Side-chain substitutions in an antibody Fv modelled against S-adenosylmethionine decarboxylase proenzyme

The target, whose residues carry no prefix here, was S-adenosylmethionine decarboxylase proenzyme from a Dehalococcoidia bacterium: MHLAIDGYGADSAKLSDETLVFRFLDEYPNVIGMTKVAAPQVYSYTGKVPDDWGVSGFVIIAESHISVHTFPDKGYLNIDIFSCNDFDISTSLDDVKAAFGVKGEVKTWTMDRSFDHATPREAYAGMVRERVFLSTARGSGDA

The starting Fv, with heavy (H:) and light (L:) chains each numbered sequentially, was: VH: QVQLVQSGAELKKPGSSVKVSCKASGYLSLFAAFNWVKQAPGQGLEWIGRIKLLSGSTHYNQDFKDKATLTVDKSTNTAYMELSSLRSEDTAVYYCARQDYYAFYDWGQGTLVTVSS VL: DIQMTQSPSTLSASVGDRVTITCKASENDKQRLSWYQQKPGKAPKLLIYGASNLETGVPSRFSGSGSGTDFTLTISSLQPDDFATYYCGQVSKHRSTFGQGTKVEVK

Predicted structure:
Amino acid sequence: MHLAIDGYGADSAKLSDETLVFRFLDEYPNVIGMTKVAAPQVYSYTGKVPDDWGVSGFVIIAESHISVHTFPDKGYLNIDIFSCNDFDISTSLDDVKAAFGVKGEVKTWTMDRSFDHATPREAYAGMVRERVFLSTARGSGDA
Amino acid sequence: QVQLVQSGAELKKPGSSVKVSCKASGYLSLFAAFNWVKQAPGQGLEWIGRIKLLSGSTHYNQDFKDKATLTVDKSTNTAYMELSSLRSEDTAVYYCARQDYYAFYDWGQGTLVTVSS
Amino acid sequence: DIQMTQSPSTLSASVGDRVTITCKASENDKQRLSWYQQKPGKAPKLLIYGASNLETGVPSRFSGSGSGTDFTLTISSLQPDDFATYYCGQVSKHRSTFGQGTKVEVK
Repeated sequence: MHLAIDGYGADSAKLSDETLVFRFLDEYPNVIGMTKVAAPQVYSYTGKVPDDWGVSGFVIIAESHISVHTFPDKGYLNIDIFSCNDFDISTSLDDVKAAFGVKGEVKTWTMDRSFDHATPREAYAGMVRERVFLSTARGSGDA
Repeated sequence: QVQLVQSGAELKKPGSSVKVSCKASGYLSLFAAFNWVKQAPGQGLEWIGRIKLLSGSTHYNQDFKDKATLTVDKSTNTAYMELSSLRSEDTAVYYCARQDYYAFYDWGQGTLVTVSS
Repeated sequence: DIQMTQSPSTLSASVGDRVTITCKASENDKQRLSWYQQKPGKAPKLLIYGASNLETGVPSRFSGSGSGTDFTLTISSLQPDDFATYYCGQVSKHRSTFGQGTKVEVK
């Protein structure tokens, strides 16, 4: 299962906290029953414009990953949770909102990422169909 | 290592309510979940429900949905279970337990609740 | 909803015996099946998680196995400290369940 999350109106202090981002990546694999391949990697990032900065990190979990990108001046973050295991989407949304103080809108996408297609072209077509379906179901998050 | 310490034994009359506490000490995951388990005298273990410390998210055994209410206080790392409309069959030892994905790893010492007239 | 059926309910054994306790789950979820030991007046203690993984500090005479929906706790050579009640349990996304227990008594 692959869950992508965009969160708005998040707590700026939490979004700038490298230790918090590291703890999220270090501890969340256990919540979804996954084993880390290595310790998380977390970096502070500064871009070309004044408010383009934040914390970025990821952790590899077997054949999967979790990633976090924060933008403290914007109150925005995005998170990818890609896991071989199925996990409860509503519970994961609650966990993310509580961890980073997300008070605004939340946008989500979910998709099945598998190798059951015979060719790369067929796999791509399957992903496009799932993505269209998930887009029509989005907006279930709290604004 | 996490230690769970529960509130003391309670003697209650039918129709009243009781609130049992479970305080965690030691290092807790951001995603710590507290579970409550009933054990009536001479009986087995029966899962009541679970609550996540950080989010306050709950899941209940359907049999306890109208009996138990789970809450948390994040500032003290304490979980609470309130039992309402007490009856004699609510007499039991109540445990709190911390879970991860696989199992209940840490258990409180238990709280005896006795309901008698 | 996963239901757990444990057998036997009571087992009489002597020190040195090989003891086998079974747990049958209504659905296959081997990853999250666990075994607990409980002594009178004490909280349960985790022995085995993920059907077969021994928890830290648990003696190696305890082992777990399972296939599909059938799971087994084995004590290879029963010791005096092992007279207790044993439970299988399962954690799932939305709920958790225990077997009804097996009391291991002195023969």

All structures and effects on binding described here were predicted by computation, and none was measured.

The first trial combined H:Y27F, H:L28Y, H:F31W and H:S55R. H:Y27 had hydrogen bonded to R23 and E27, the H:L28 backbone to R23, and H:S55 had rested on D94. H:F31 had lain among F24, E27, Y28, V31 and D95. The variant was far inferior to the starting design by the score. It could not be placed reliably on the target; tryptophan may have overfilled the phenylalanine site, although no substitution was isolated.

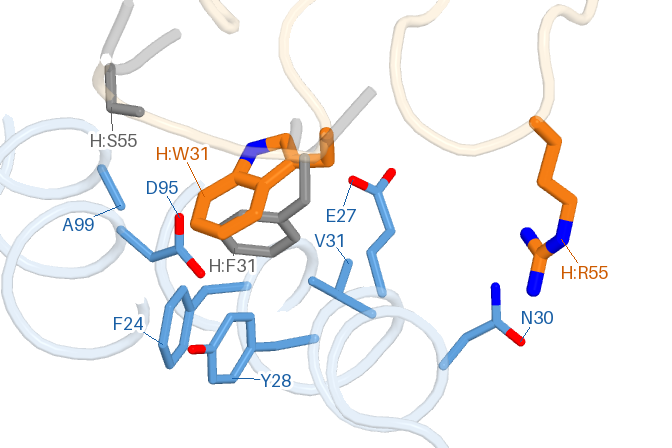
H:F31W and H:S55R near target F24, E27, Y28, V31 and D95, with old side chains gray, new ones orange and target residues blue. These views use one predicted model apiece and draw its polar contacts as dashes; some don't hold up in repeat predictions, and the text doesn't count them.

Trial 2 paired H:Y27F with H:S55G, removing the hydroxyl that bonded to R23 and E27 and the side chain that met D94. Predicted binding was essentially unchanged, and the starting design remained the current lead. H:F27 only grazed its former partners and H:G55 grazed A98, suggesting that neither original contact was essential.

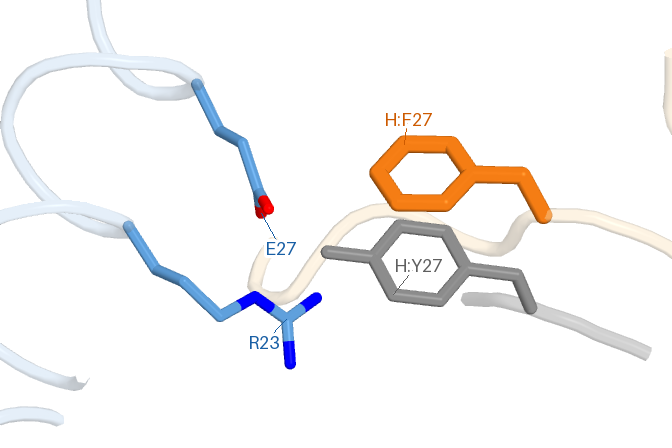
H:Y27F with target R23 and E27.

Trial 3 introduced H:L54Y and H:D100V, where leucine had covered A98 and A99 and aspartate had touched N30. Together they were predicted to impair binding severely. No dependable complex emerged. A rigid ring may have fitted poorly against the helical alanines, or valine may have been a poor neighbor for the polar N30.

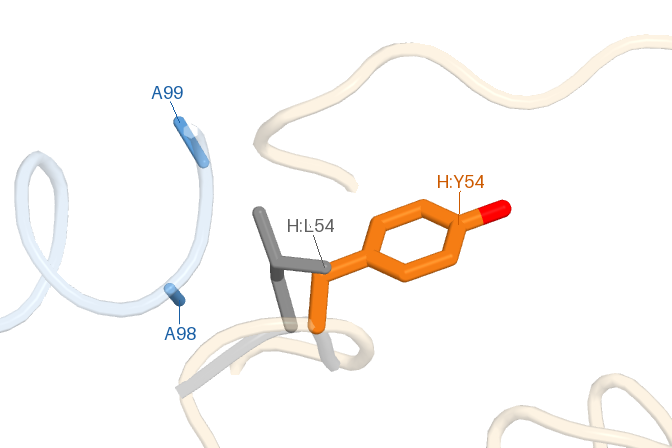
H:L54Y with target A98 and A99.

In trial 4, L:H94Y replaced a CDR-L3 histidine that hydrogen bonded to D88. The score was about level, and the substitution was not kept. Tyrosine lay against D88 instead, so this loop residue appeared to accept packing as readily as a hydrogen bond.

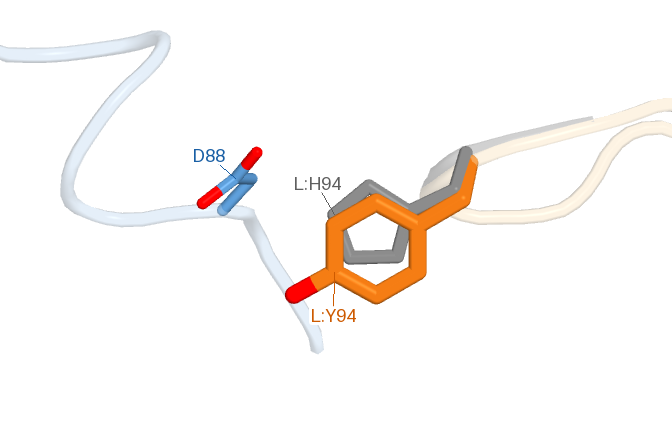
L:H94Y with target D88, the old binder overlaid on the new pose.

Trial 5 tested H:S29N alone, at a CDR-H1 serine hydrogen bonded to E27. It was predicted to improve binding and became the current lead. Asparagine bonded to the E27 backbone, which its longer, neutral amide probably reached more easily. H:Y27 took over packing on E27 from H:F31, which now touched A99, and H:Y101 gained a hydrogen bond to the D86 backbone.

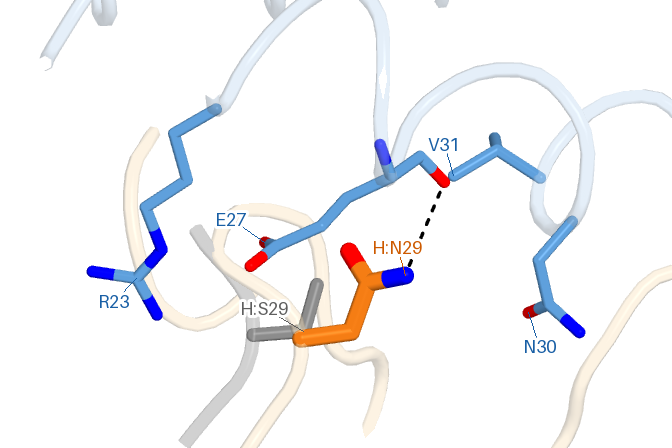
H:S29N with target R23, E27, N30 and V31.

Trial 6 combined H:S57W and H:Y101R. The serine had hydrogen bonded to D94, while the CDR-H3 tyrosine had spanned V31, I32, G33 and N85 and bonded to the D86 backbone. This design was inferior by the score. In a shifted pose, tryptophan merely leaned on D94, arginine retained only G33, and H:N29 lost its bond to E27. Arginine was plausibly a poor substitute for a flat ring on this partly nonpolar patch, though the tryptophan may have contributed.

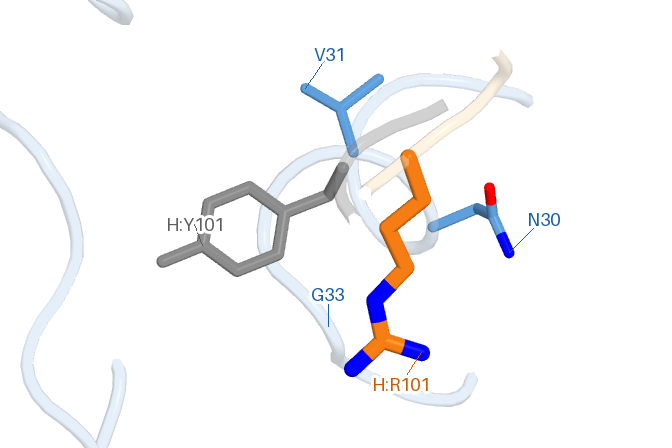
H:Y101R with target N30, V31 and G33, the old binder overlaid on the new pose.

Trial 7 made the charge reversal H:K52D in CDR-H2, where lysine had packed against T91 and formed a salt bridge with D95. The model predicted impaired binding. Aspartate sat close to D95, the pose moved, and H:S55 and H:S57 both left D94. Exchanging an attraction for a repulsion was the likely cause.

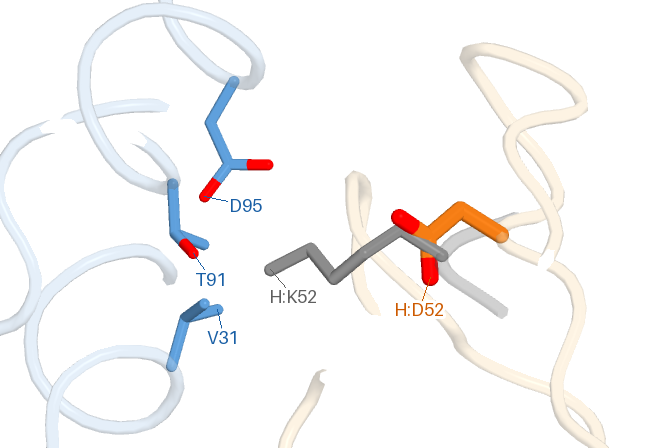
H:K52D with target V31, T91 and D95.

In trial 8, H:L54M and H:S55T altered the residues lying on A98 and A99 and on D94, respectively. By the score, the pair was inferior to the current lead. Methionine still covered both alanines, but threonine only brushed A98, and the contacts of H:S57 with D94 and H:K52 with T91 disappeared. These conservative changes may have unsettled the seating of CDR-H2.

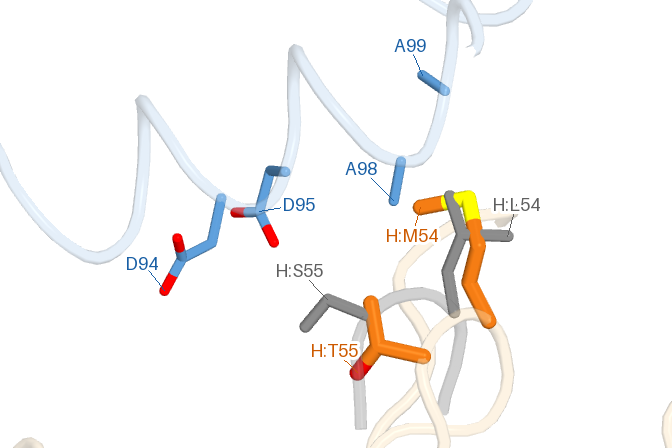
H:L54M and H:S55T with target D94, D95, A98 and A99.

Trial 9 brought together H:L30V, H:F31R, H:L54Y and L:K30R. H:L30 had packed on R23, its backbone bonding to E27; H:F31 had contacted F24, Y28, V31, D95 and A99; H:L54 had covered the alanines; and L:K30 had formed a salt bridge with D86. Predicted binding was greatly impaired, with no trustworthy pose. Placing a charge in the largely hydrophobic H:F31 site was a plausible cause, but H:L54Y had also featured in the large decline of trial 3.

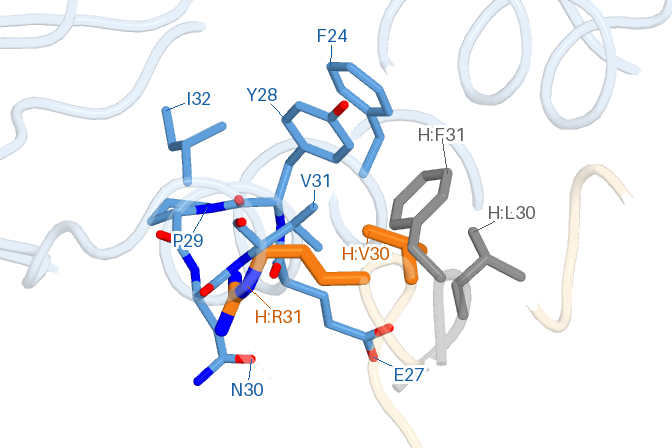
H:F31R and H:L30V with target F24, E27, Y28, V31 and nearby residues, the variant overlaid on the earlier design's pose.

Trial 10 lengthened an acidic side chain that scarcely reached N30, through H:D100E. The result was inferior by the score. Glutamate hydrogen bonded to N30 and L:K93 to S90, but the pose shifted, separating H:K52 from T91 and both H:S55 and H:S57 from D94. In this background the gains apparently did not offset the losses.

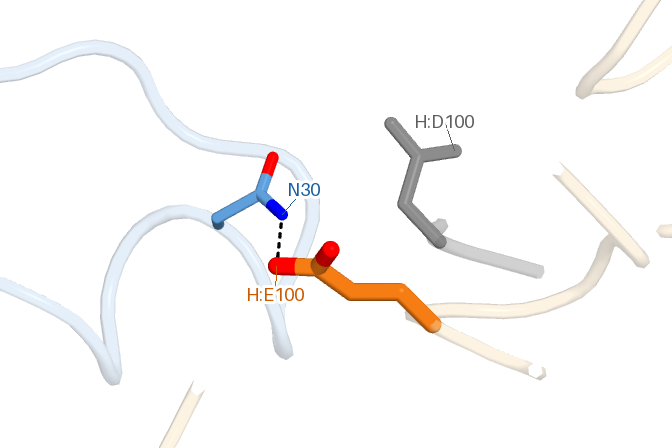
H:D100E with target N30.

Trial 11 applied H:L54R and H:Y101H to the leucine on A98 and A99 and the tyrosine bridging V31 to G33 with N85 and D86. A large impairment of binding was predicted. The complex could not be modelled with confidence. Both replacements were more polar, which probably suited neither surface, and their effects could not be separated.

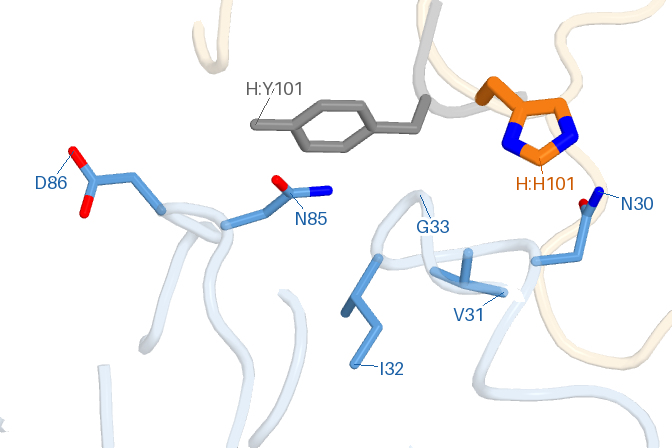
H:Y101H with target N30 to G33, N85 and D86, the variant overlaid on the earlier design's pose.

Trial 12 comprised H:L28F, H:L30M, H:L53P and H:D100E. The backbones of H:L28 and H:L30 had bonded to R23 and E27, respectively, and H:L30 had also packed on R23. H:L53 had no consistent contact, and H:D100 had grazed N30. The combination was superior by the score, and all four substitutions entered the current lead. Both backbone bonds survived, methionine reached L20, proline stayed clear of the target, and glutamate skimmed N30 and V31. The pose shifted with the same CDR-H2 losses as in trial 10, while H:Y102 bonded to the D88 backbone and L:K93 to S90. Since H:D100E alone had been unfavorable, the benefit presumably depended on its companions, perhaps through added nonpolar contact or a stiffer CDR-H2.

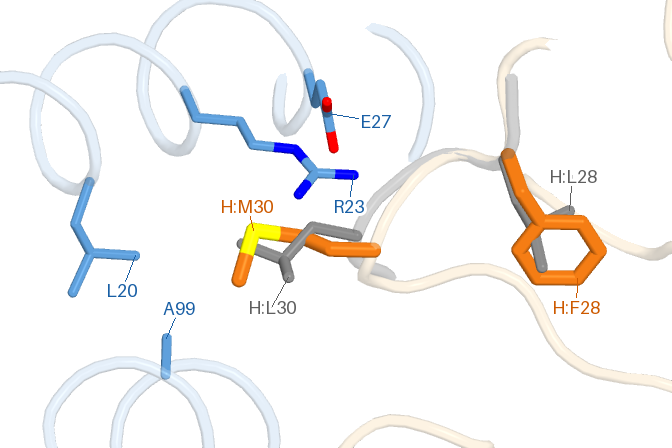
H:L30M and H:L28F with target L20, R23, E27 and A99.

Trial 13 combined H:Y27D, H:N29S, H:Y101F and L:K93Q. H:Y27 and H:N29 had both packed against and hydrogen bonded to E27, H:Y101 had lain on I32 and G33, and L:K93 had bonded to S90 and formed a salt bridge with D94. The variant proved markedly inferior by the score. In an altered pose, aspartate made no lasting contact, serine only brushed R23 and E27, phenylalanine moved to N30, and glutamine engaged F87, D88 and S92. The weakened hold on E27 was a likely contributor, consistent with trial 5.

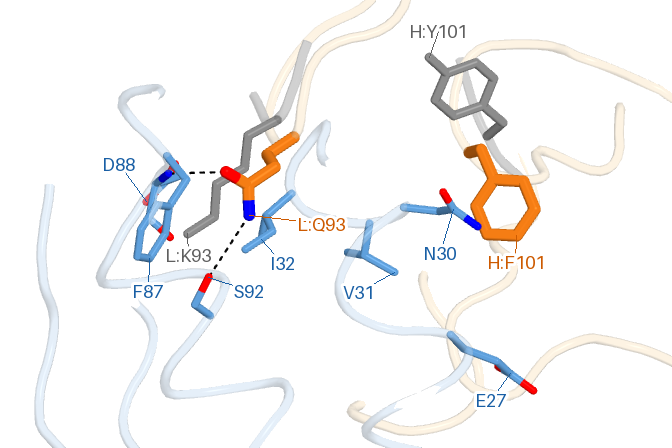
L:K93Q and H:Y101F with target E27, N30, I32, F87, D88 and S92, the old binder overlaid on the new pose.

In trial 14, L:K93P removed the lysine that engaged S90 and D94, and L:R95T replaced an arginine with no regular target contact. Predicted binding hardly changed, and the current lead stood. Proline packed against D88 and threonine remained out of contact, suggesting that the lysine's polar interactions were replaceable.

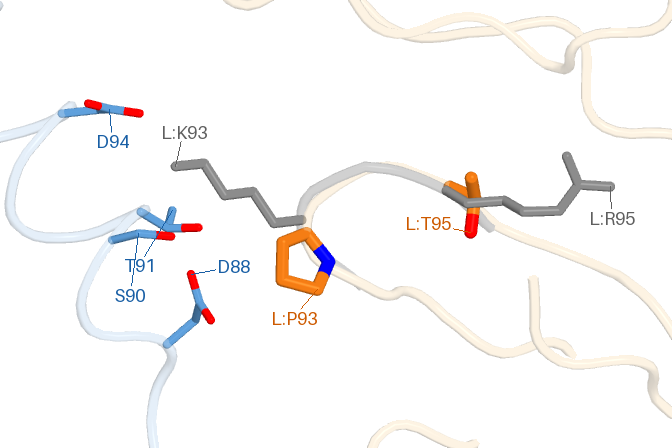
L:K93P and L:R95T with target D88, S90, T91 and D94.

Trial 15 paired H:Y105D, at a CDR-H3 position without steady target contact, with L:K93P, again giving up the links to S90 and D94. This pair was predicted to improve binding, and both substitutions joined the current lead. Proline again rested on D88, H:F31 regained E27 and H:E100 bonded to N30, while H:Y102 lost its bond to D88. Comparison with trial 14 pointed to H:Y105D, but it was never tested alone and made no consistent contact itself, so any effect was presumably indirect.

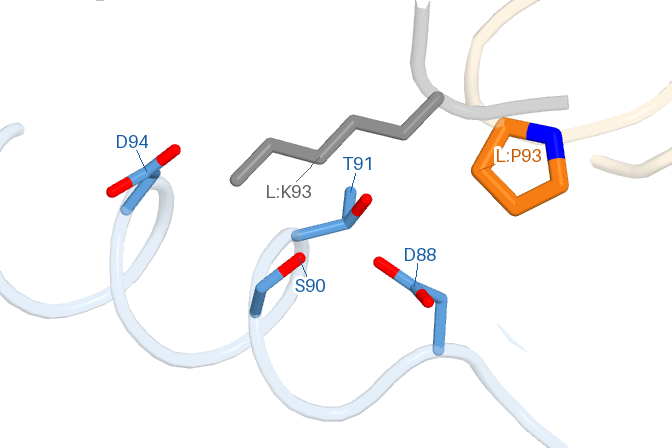
L:K93P with target D88, S90, T91 and D94.

Trial 16 made H:F28L and H:N29D, where phenylalanine had lightly touched R23 and asparagine had packed on E27 and bonded to its backbone. The score placed this variant far below the current lead. Leucine grazed R23 much as before, but aspartate set a negative charge beside E27, H:F31 lost contact with E27, and H:Y101 lost its bond to D86. Because earlier leads had tolerated leucine, repulsion at position 29 was the likelier explanation.

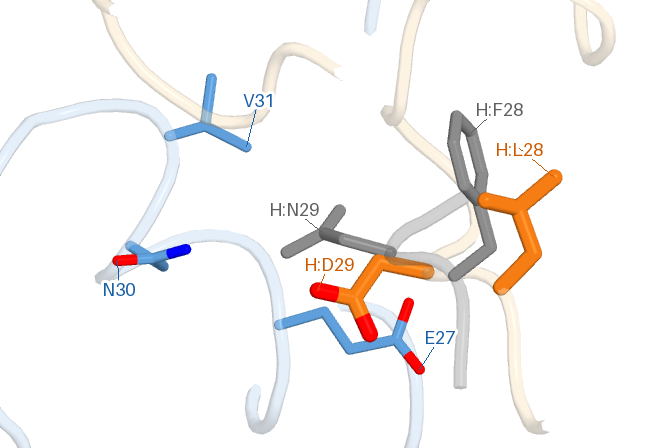
H:N29D and H:F28L with target E27, N30 and V31.

The best design overall was that of trial 15, carrying H:L28F, H:S29N, H:L30M, H:L53P, H:D100E, H:Y105D and L:K93P. It was far superior to the starting design by the score, and its interface was predicted with confidence. Its sequence was: VH: QVQLVQSGAELKKPGSSVKVSCKASGYFNMFAAFNWVKQAPGQGLEWIGRIKPLSGSTHYNQDFKDKATLTVDKSTNTAYMELSSLRSEDTAVYYCARQEYYAFDDWGQGTLVTVSS VL: DIQMTQSPSTLSASVGDRVTITCKASENDKQRLSWYQQKPGKAPKLLIYGASNLETGVPSRFSGSGSGTDFTLTISSLQPDDFATYYCGQVSPHRSTFGQGTKVEVK

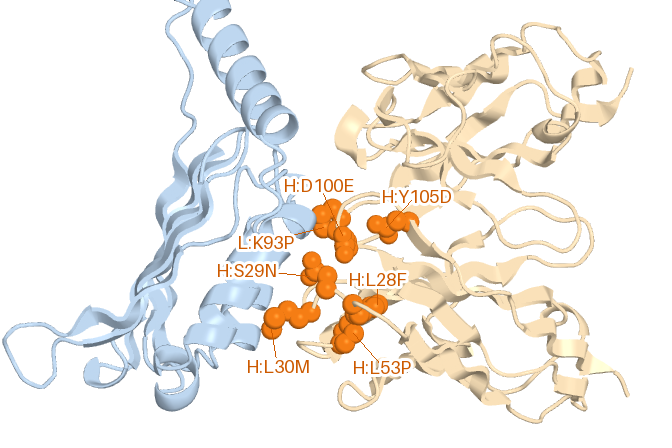
The whole final complex, with the target pale blue, the binder pale orange and side chains that differ from the start as orange spheres.

Taken together, the predictions favored a binder that held the target helix bearing R23 and E27 through CDR-H1, with a neutral amide at H:29 for the E27 backbone and a flexible nonpolar residue at H:30 against R23. They favored a positive charge at H:52 opposite D95, phenylalanine at H:31 among F24, Y28, V31 and A99, leucine at H:54 over A98 and A99, and tyrosine at H:101 across V31 to G33 and the D86 backbone. Support for the last three came only from combined substitutions. Glutamate at H:100 could bond to N30 but was favorable only in combination, and contacts with D88, S90 and D94 appeared adaptable. The predictions argued against acidic side chains at H:29 and H:52, beside E27 and D95, and more tentatively against bulkier or charged replacements at H:31, H:54 and H:101.